Design review of a minibinder against a Panagrolaimidae PID domain-containing protein

Target sequence, which may be one domain of the full protein: MDQTKAPDDSHLMYFLGRLEIPPIIPKCLAEGETVRSTEERIIDNIECAQLSGNLPKNSKKSPLVAVNISHHDIKITSTQDKKVIDRIALHKVIQVVSYNDGFGNYNVIMLVQASGNTQCCYLLQSAIGDAADALCSEVTRVFSSIEQLASRSKQTQ

Starting binder, 66 residues: MTPEEKVQELLAEFEAAYPPEERTESAFTWFAMIAFEELVEQFGEEGYEENAAIIRKAVEEFKARQ

Predicted starting complex, target first:
């Protein structure tokens, strides 16, 4: 494999898997309790799945994928055979969360609206923090661009 | 061959393939991910965090020499 050729415009990440979760519903709390943030609850779901063996904790047996982000979708492609693993319509992306797990892994979770009232978490990971940061920044930038275009469309009509 | 020596070998290939004007932060990030995958393939998964640190140090030293 010739790693020294010019890279395409993609983000290299390890794809640990995806996890279907039920919708997160705010709890009715006793006086003095607070609702955990949506980000904390997403992370809790991922970590619980890792503890139960339903998701890997690290990338050791996970494929390296290329993630390409456009204003239409997020495309996940296997680097080994160039096949598209998944395409996620951008309007279905609910939230992107990044965090360091304390073990040298930089995680990026994409929370995606699935069919019905279910949601799906995509777990991506790198040992290179800059790679995770770049992916999160690109998703955020593309969302800002989409919101701006939608606002302009309403104004012109 | 040590992980450090492997990273230097990969950096030499990067240097040959990327003239200075093409050595963007994106190019270094791409290099770091490829180098990490190569270290895992050649040396196994032991030293996971150490491998990332070796790559980061090597890239920083390379940038300082430019």
């Amino acid at each position: 494999m010739d790693q020294t050729k010019a890279p395409d415009d993609s983000h290299l990440m390890y794809f640990l898997g995806r996890l279907e979760i039920p919708p997160i519903i705010p709890k009715c709390l006793a006086e003095g309790e607070t609702v955990r943030s949506t980000e904390e609850r997403i992370i809790d779901n991922i970590e619980c799945a890792q503890l139960s063996g339903n998701l890997p904790k690290n990338s050791k047996k996970s494929p390296l994928v290329a993630v390409n982000i456009s204003h239409h979708d997020i495309k996940i492609t296997s680097t080994q055979d160039k096949k598209v693993i998944d395409r996620i319509a951008l309007h279905k992306v609910i939230q992107v969360v990044s965090y360091n797990d304390g073990f040298g892994n930089y995680n990026v979770i994409m929370l995606v609206q699935a069919s019905g009232n279910t949601q799906c978490c995509y777990l991506l990971q790198s040992a290179i923090g800059d790679a995770a940061d770049a992916l999160c920044s690109e998703v955020t930038r593309v969302f800002s661009s989409i919101e701006q275009l939608a606002s302009r469309s309403k104004q012109t009509q | 061959m040590t992980p450090e020596e492997k990273v230097q070998e990969l950096l030499a290939e990067f240097e040959a393939a990327y003239p200075p004007e093409e050595r963007t932060e994106s190019a270094f990030t791409w290099f770091a991910m490829i180098a990490f995958e190569e270290l895992v393939e050649q040396f196994g998964e032991e030293g996971y965090e150490e491998n990332a640190a070796i790559i980061r140090k090597a890239v920083e030293e390379f940038k300082a020499r430019q």

All structures and outcomes here are model-based predictions, and none has been tested in an experiment.

The site on the target combines strand residues Leu12, Tyr14, Leu64 and Ser126 with loop residues Ala127 and Ile128 and the helical Ala131. The binder lays its second helix across this largely nonpolar surface, using Thr29, Trp30, Ala32, Met33, Ile34, Phe36 and Glu37. Binder Tyr18 meets the target's N-terminal stretch at Thr4 and Lys5, while binder Glu45 and Tyr48 meet a polar target loop around Ser59 and Lys60.

1. Swapping in Y18L is predicted to leave the design a far weaker binder of the target. In the starting design, Tyr18 sits in the loop after the binder's first helix and rests against target Thr4 and Lys5. With leucine there, the binder has no reliable placement, so its new contacts cannot be described. Leucine is hydrophobic but lacks the flat ring and hydroxyl, which suggests that nonpolar bulk alone is not enough against this polar stretch. The starting design remains the running best.

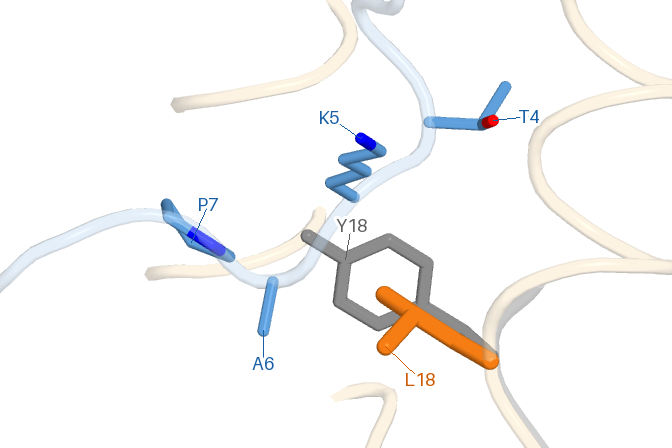
Y18L overlaid on the earlier pose near target Thr4, Lys5, Ala6 and Pro7, with the old side chain gray, the new one orange and target residues blue. The close-ups each come from a single predicted structure, whose polar contacts are dashed; some don't hold up in repeat predictions, and the text doesn't count them.

2. The E25N/T29I variant is modelled as a better binder of the target than the running best. Both positions lie in the second helix. Position 25 makes no lasting contact as either glutamate or asparagine, whereas Ile29 keeps threonine's contact with target Ala131 and extends it to Asp130. Elsewhere, binder Trp30, Glu37 and Val59 gain packing against target Ser10, Tyr14 and Asp130 respectively, while binder Tyr18 loses its packing on Thr4 and Met33 on Ser126. A larger nonpolar side chain at 29 plausibly covers the target helix better, but the loss of a negative charge at 25 may also matter. Both substitutions are carried forward.

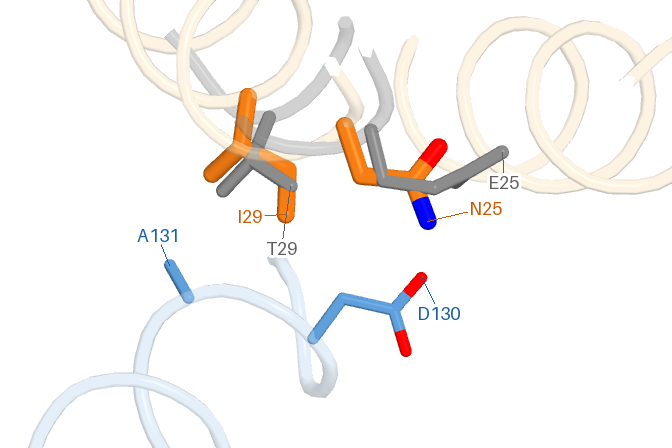
T29I and E25N, shown with target Asp130 and Ala131.

3. The W30I variant is predicted to be a much weaker binder than the running best. Trp30, in the second helix, spreads across target Lys5, Ala6, Pro7, Ser10 and Leu12, linking the N-terminal loop to the strand. Ile30 only grazes Ser10 and Leu12. Binder Val59 picks up target Ile128, but binder Met33 loses Ala131, and binder Glu60 comes close to the similarly charged target Asp130. A compact branched side chain apparently cannot span the surface that the indole ring covers. Trp30 stays.

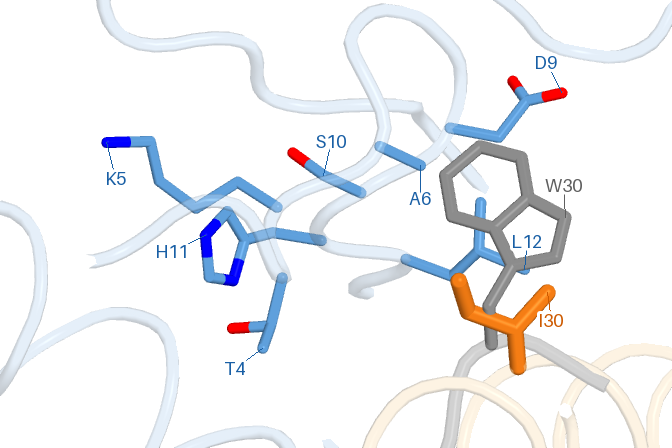
W30I among target residues including Lys5, Ala6, Ser10 and Leu12.

4. Assessed for binding to the target, the M33R variant is computed to bind far less strongly than the running best. Met33 projects from the middle of the second helix onto target Leu12, Tyr14, Ile128 and Ala131. The arginine variant finds no dependable binding position. Methionine is flexible and nonpolar, which suits these neighbours, whereas arginine would probably bury a charge with nothing to compensate for the water it loses. The substitution is dropped.

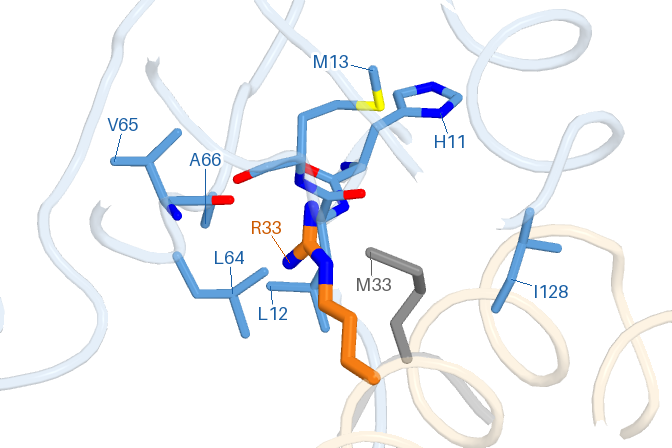
M33R overlaid on the earlier pose, with target residues including Leu12, Met13, Leu64 and Ile128.

5. With Y18E/Y48Q, the predicted association with the target seems to deteriorate sharply. In the running best, binder Tyr18 hydrogen-bonds to the backbone of target Thr4 and lies against Lys5. Tyr48, in the binder's third helix, similarly bonds to target Ser59 and lies against Lys60. Each tyrosine thus combines a polar bond with packing on a lysine, and the flexible polar replacements probably cannot reproduce that pairing. The variant's placement is uncertain, and the effect of Y48Q alone is unknown. Both tyrosines stay.

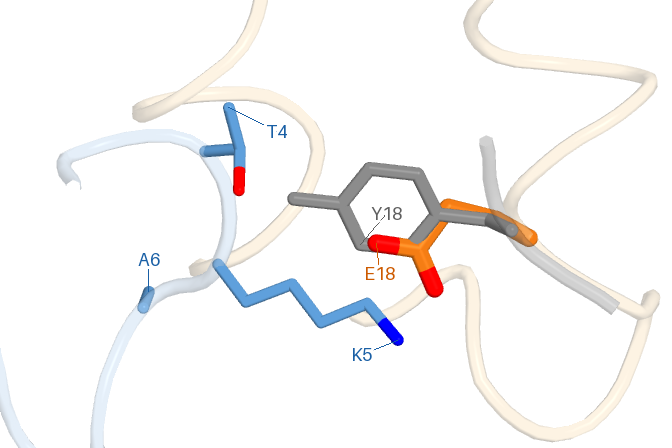
Y18E overlaid on the earlier pose beside target Thr4, Lys5 and Ala6.

6. Swapping in E37F is expected to leave the design a much weaker binder. Glu37, in the second helix, hydrogen-bonds to target Tyr14 and is in close contact with both Tyr14 and Leu64. No trustworthy complex emerges for the variant. Phenylalanine might seem a good match for an aromatic and an aliphatic neighbour, but it gives up the hydrogen bond and adds a rigid ring, either of which could account for the loss. Glu37 is kept.

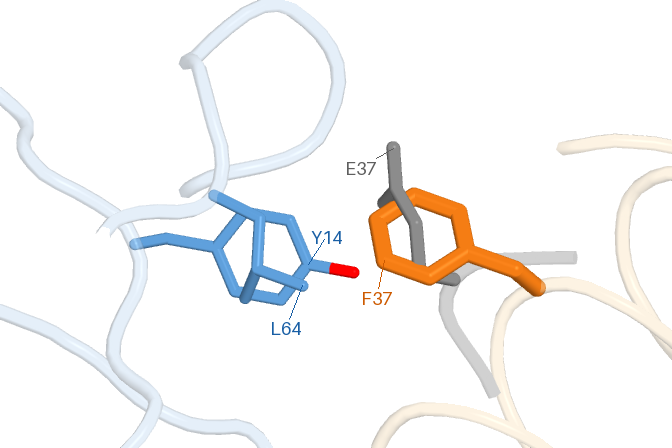
E37F overlaid on the earlier pose beside target Tyr14 and Leu64.

7. Against this target, the W30E/M33L variant is modelled as a far worse binder than the running best. Binder Trp30 covers the target from Lys5 to Leu12, and Met33, a helical turn away, continues over Leu12, Tyr14, Ile128 and Ala131. The variant cannot be placed with confidence. Glutamate puts a charge where a broad ring was, and the W30I result suggests that losing the ring could be enough to explain the outcome. Whether leucine would be tolerated at 33 remains open. Neither substitution is kept.

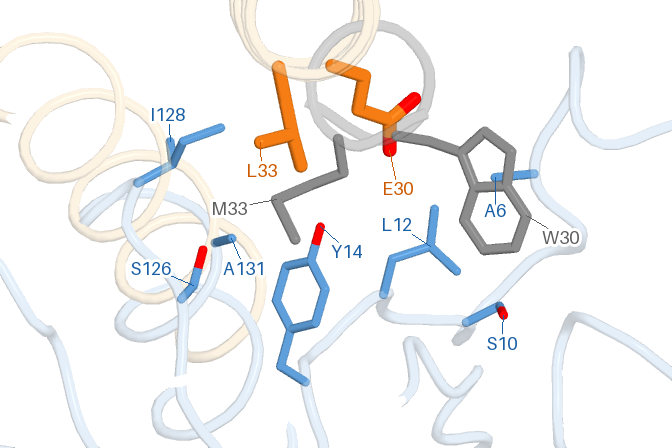
W30E/M33L overlaid on the earlier pose, with target residues including Ser10, Leu12, Tyr14 and Ile128.

8. The E37W/E45W variant is a far weaker binder than the running best in the prediction. It removes the carboxylate with which binder Glu37 bonds to target Tyr14, and replaces the binder loop residue Glu45, which rests against target Lys60. No clear binding arrangement results. The large rings may not fit, and an acidic neighbour may suit Lys60 better. The outcome echoes E37F, though the separate effects cannot be assigned. Both glutamates stay.

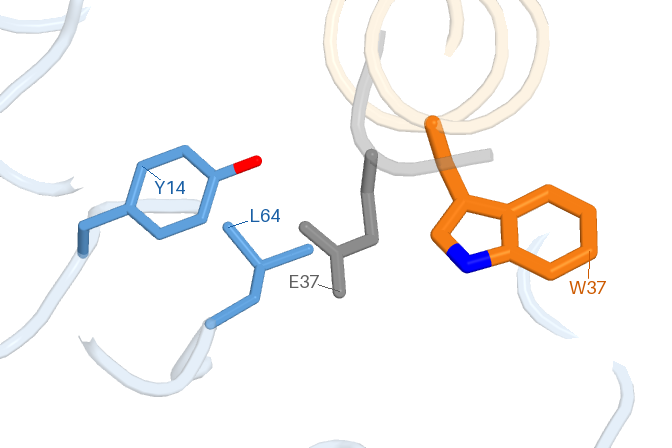
E37W overlaid on the earlier pose beside target Tyr14 and Leu64.

9. When its binding to the target is computed, the I55R/K63I variant binds much less strongly than the running best. Both positions are in the third helix, where Ile55 touches target Ile128 and Lys63 forms a salt bridge with target Asp130. The variant has no settled position on the target. It puts a charge opposite a nonpolar partner and a nonpolar group opposite a charged one, and either mismatch could be responsible. The running best is unchanged.

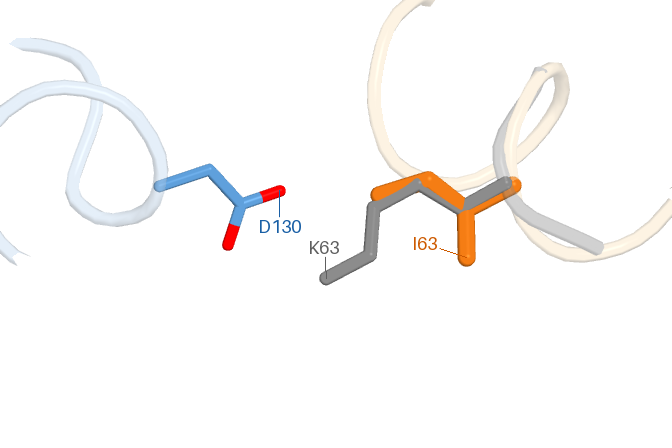
K63I overlaid on the earlier pose near target Asp130.

10. With E22Y/K63V, the modelled association seems to deteriorate greatly. Binder Glu22, in the loop before the second helix, pairs with target Lys5, just as binder Lys63 pairs with target Asp130. Neither replacement can form a salt bridge, and the resulting complex is too uncertain to inspect. These charge pairs may help orient the binder. Both variants that remove Lys63 fare badly, but each carries another substitution, so its own importance is unproven. Both charged residues stay.

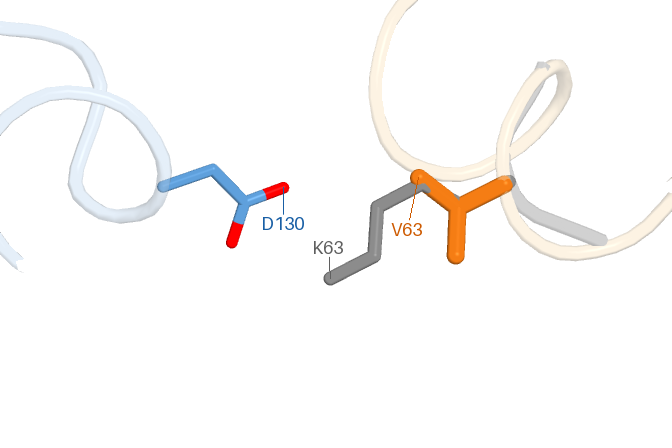
K63V overlaid on the earlier pose near target Asp130.

11. Swapping in E37R is predicted to leave the binder far weaker against the target. Arg37 still touches target Leu64, and it reaches Met1 and hydrogen-bonds to Thr79, but it loses both the bond and the packing that glutamate makes with Tyr14. New contacts evidently need not repay the loss of old ones. Together with the aromatic replacements, this suggests that position 37 needs a hydrogen-bond acceptor well placed for target Tyr14. The substitution is dropped.

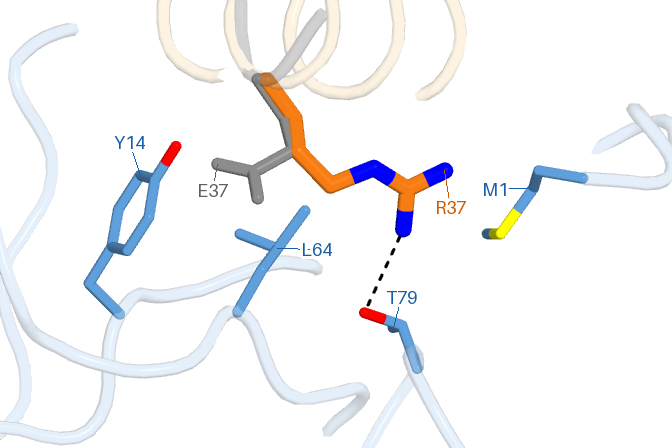
E37R with target Met1, Tyr14, Leu64 and Thr79.

12. The A17Q variant is computed to be about as good a binder of the target as the running best. Ala17, in the first helix, only brushes target Lys5, and Gln17 makes similarly faint contact with Thr4. The position seems to lie at the rim of the interface, where a longer polar side chain can remain in solvent at little gain or cost. Ala17 is retained.

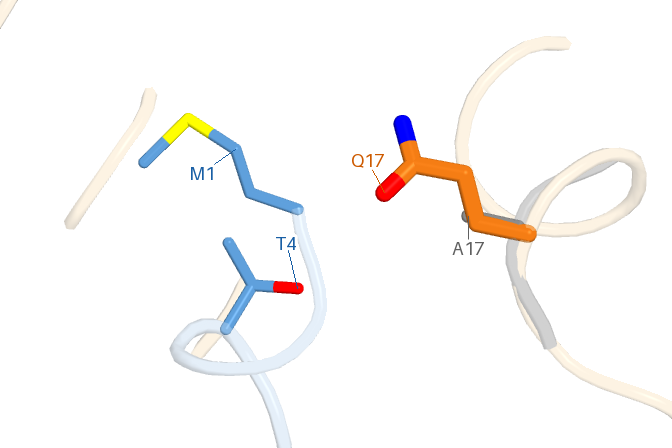
A17Q with target Met1 and Thr4.

13. The E37P/E49F variant is expected to be a much weaker binder than the running best. Binder Glu37 again gives up its bond to target Tyr14, while Glu49, in the third helix, has no persistent target contact in the running best. The variant yields no reliable pose. Proline lacks a backbone amide hydrogen and may also distort the second helix, making it the likelier cause, although Phe49 is not tested alone. Neither is carried forward.

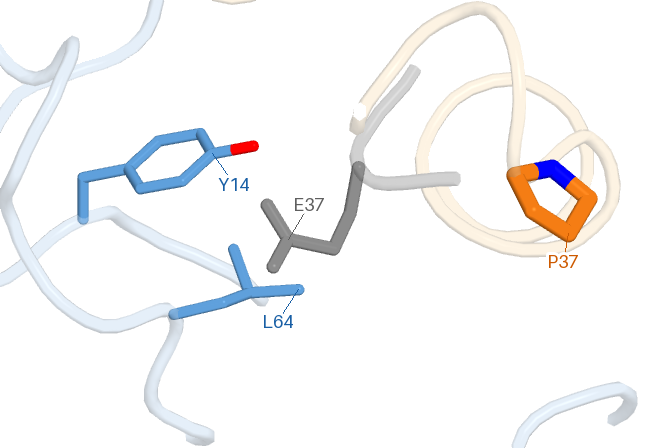
E37P overlaid on the earlier pose beside target Tyr14 and Leu64.

14. Assessed against the target, the V40K variant is predicted to bind more strongly than the running best. Val40, late in the second helix, scarcely reaches target Tyr14 and Lys60. Lys40 lies against both and hydrogen-bonds to the backbone of target Ser59 and Lys60. Binder Met33 also regains target Ser126, while binder Trp30 loses Lys5 and Val59 loses Asp130. A lysine beside a lysine-rich loop might look repulsive, but its long hydrocarbon stem probably supplies the packing while its amino group finds backbone carbonyls. V40K joins the running best.

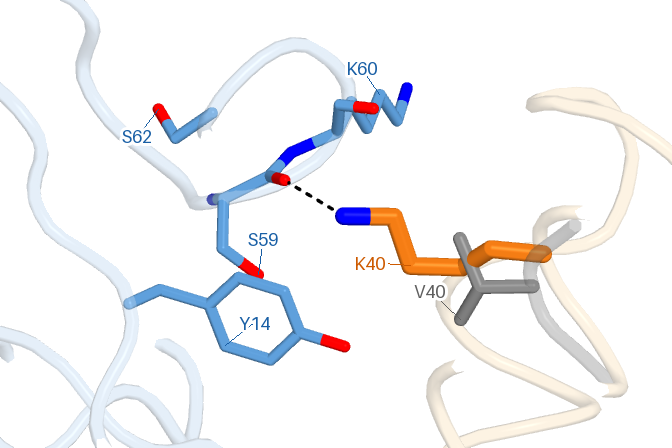
V40K with target Tyr14, Ser59, Lys60 and Ser62.

15. With F14H/A32S, the computed association seems to hold at about the same level. Binder position 14, in the first helix, has no consistent target contact with either side chain. In the second helix, Ser32 sits more closely against target Ile128 than alanine does. Binder Trp30 regains target Lys5, binder Lys40 bonds to the backbone of Ser62, and binder Glu45 forms a salt bridge with Lys61. The contacts do not explain why these additions bring no net benefit. Neither substitution is kept.

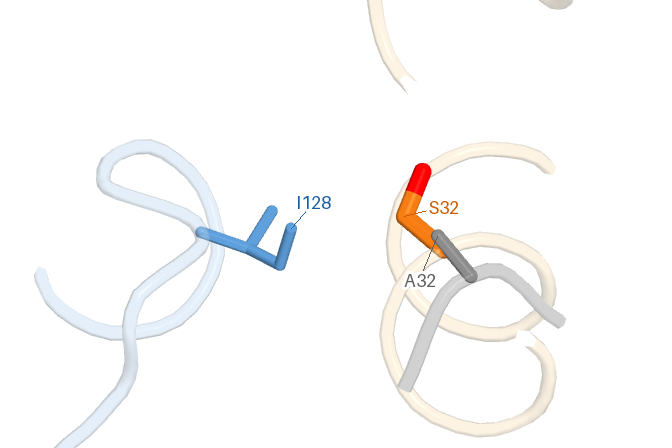
A32S beside target Ile128.

16. Swapping in E38Q/E41T is predicted to leave the design a stronger binder of the target. Neither of these second-helix glutamates holds a target contact in the running best. Afterwards Gln38 just skims target Met1, and Thr41 still has no regular partner. Elsewhere, binder Glu49 gains a salt bridge with target Lys60, binder Trp30 regains Lys5, and binder Lys40 bonds to the backbone of Ser62. The latter two changes also appear with F14H/A32S without benefit, so the contacts offer only a partial explanation. Removing negative charge from an acidic helix may help the binder settle, but neither substitution can be credited alone. Both are carried forward.

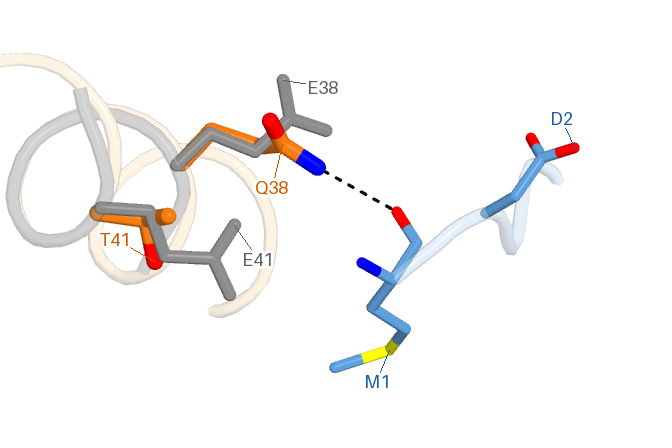
E38Q/E41T with target Met1 and Asp2.

The best design overall carries E25N/T29I/E38Q/V40K/E41T. It is predicted to bind far better than the starting design, and its interface is modelled with confidence.

Final sequence: MTPEEKVQELLAEFEAAYPPEERTNSAFIWFAMIAFEQLKTQFGEEGYEENAAIIRKAVEEFKARQ

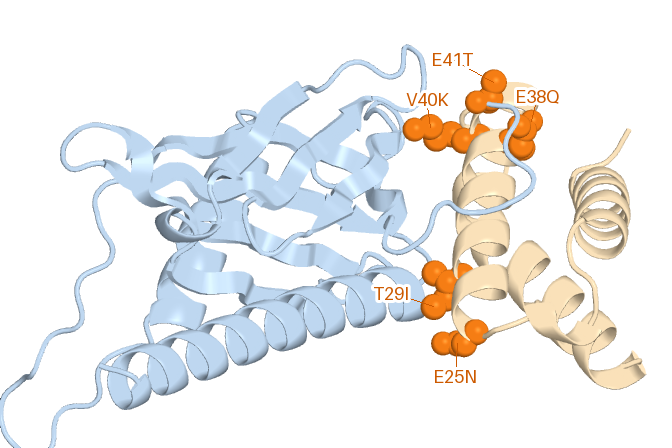
The whole final complex, with the target pale blue, the binder pale orange and the side chains that differ from the start as orange spheres.

The predictions favor a binder helix that presents a nonpolar face to target Leu12, Tyr14, Ile128 and Ala131. On the binder, that means a broad aromatic ring at 30, a flexible nonpolar side chain such as methionine at 33, and a glutamate at 37 to accept a hydrogen bond from target Tyr14. Tyrosine is favored at 18, against the target's N-terminal stretch, and lysine at 40, where it reaches the backbone of the target loop from Ser59 to Ser62. Each of these preferences is supported by a single substitution, though few alternatives are sampled.

The evidence is less direct for binder Ile29, Tyr48 and Ile55, for neutral polar residues at 25, 38 and 41, and for Glu22 and Lys63 as partners of target Lys5 and Asp130, because all are changed only in pairs. Binder Ile34, Phe36 and Ala52 contribute packing but are never varied, and the changes tried at 14, 17 and 32 make little difference. The predictions disfavor shrinking the ring at 30 or removing it at 18, placing a charge in the nonpolar centre, and trading Glu37 for an aromatic or basic residue. They favor keeping that core intact and adding reach around its edges.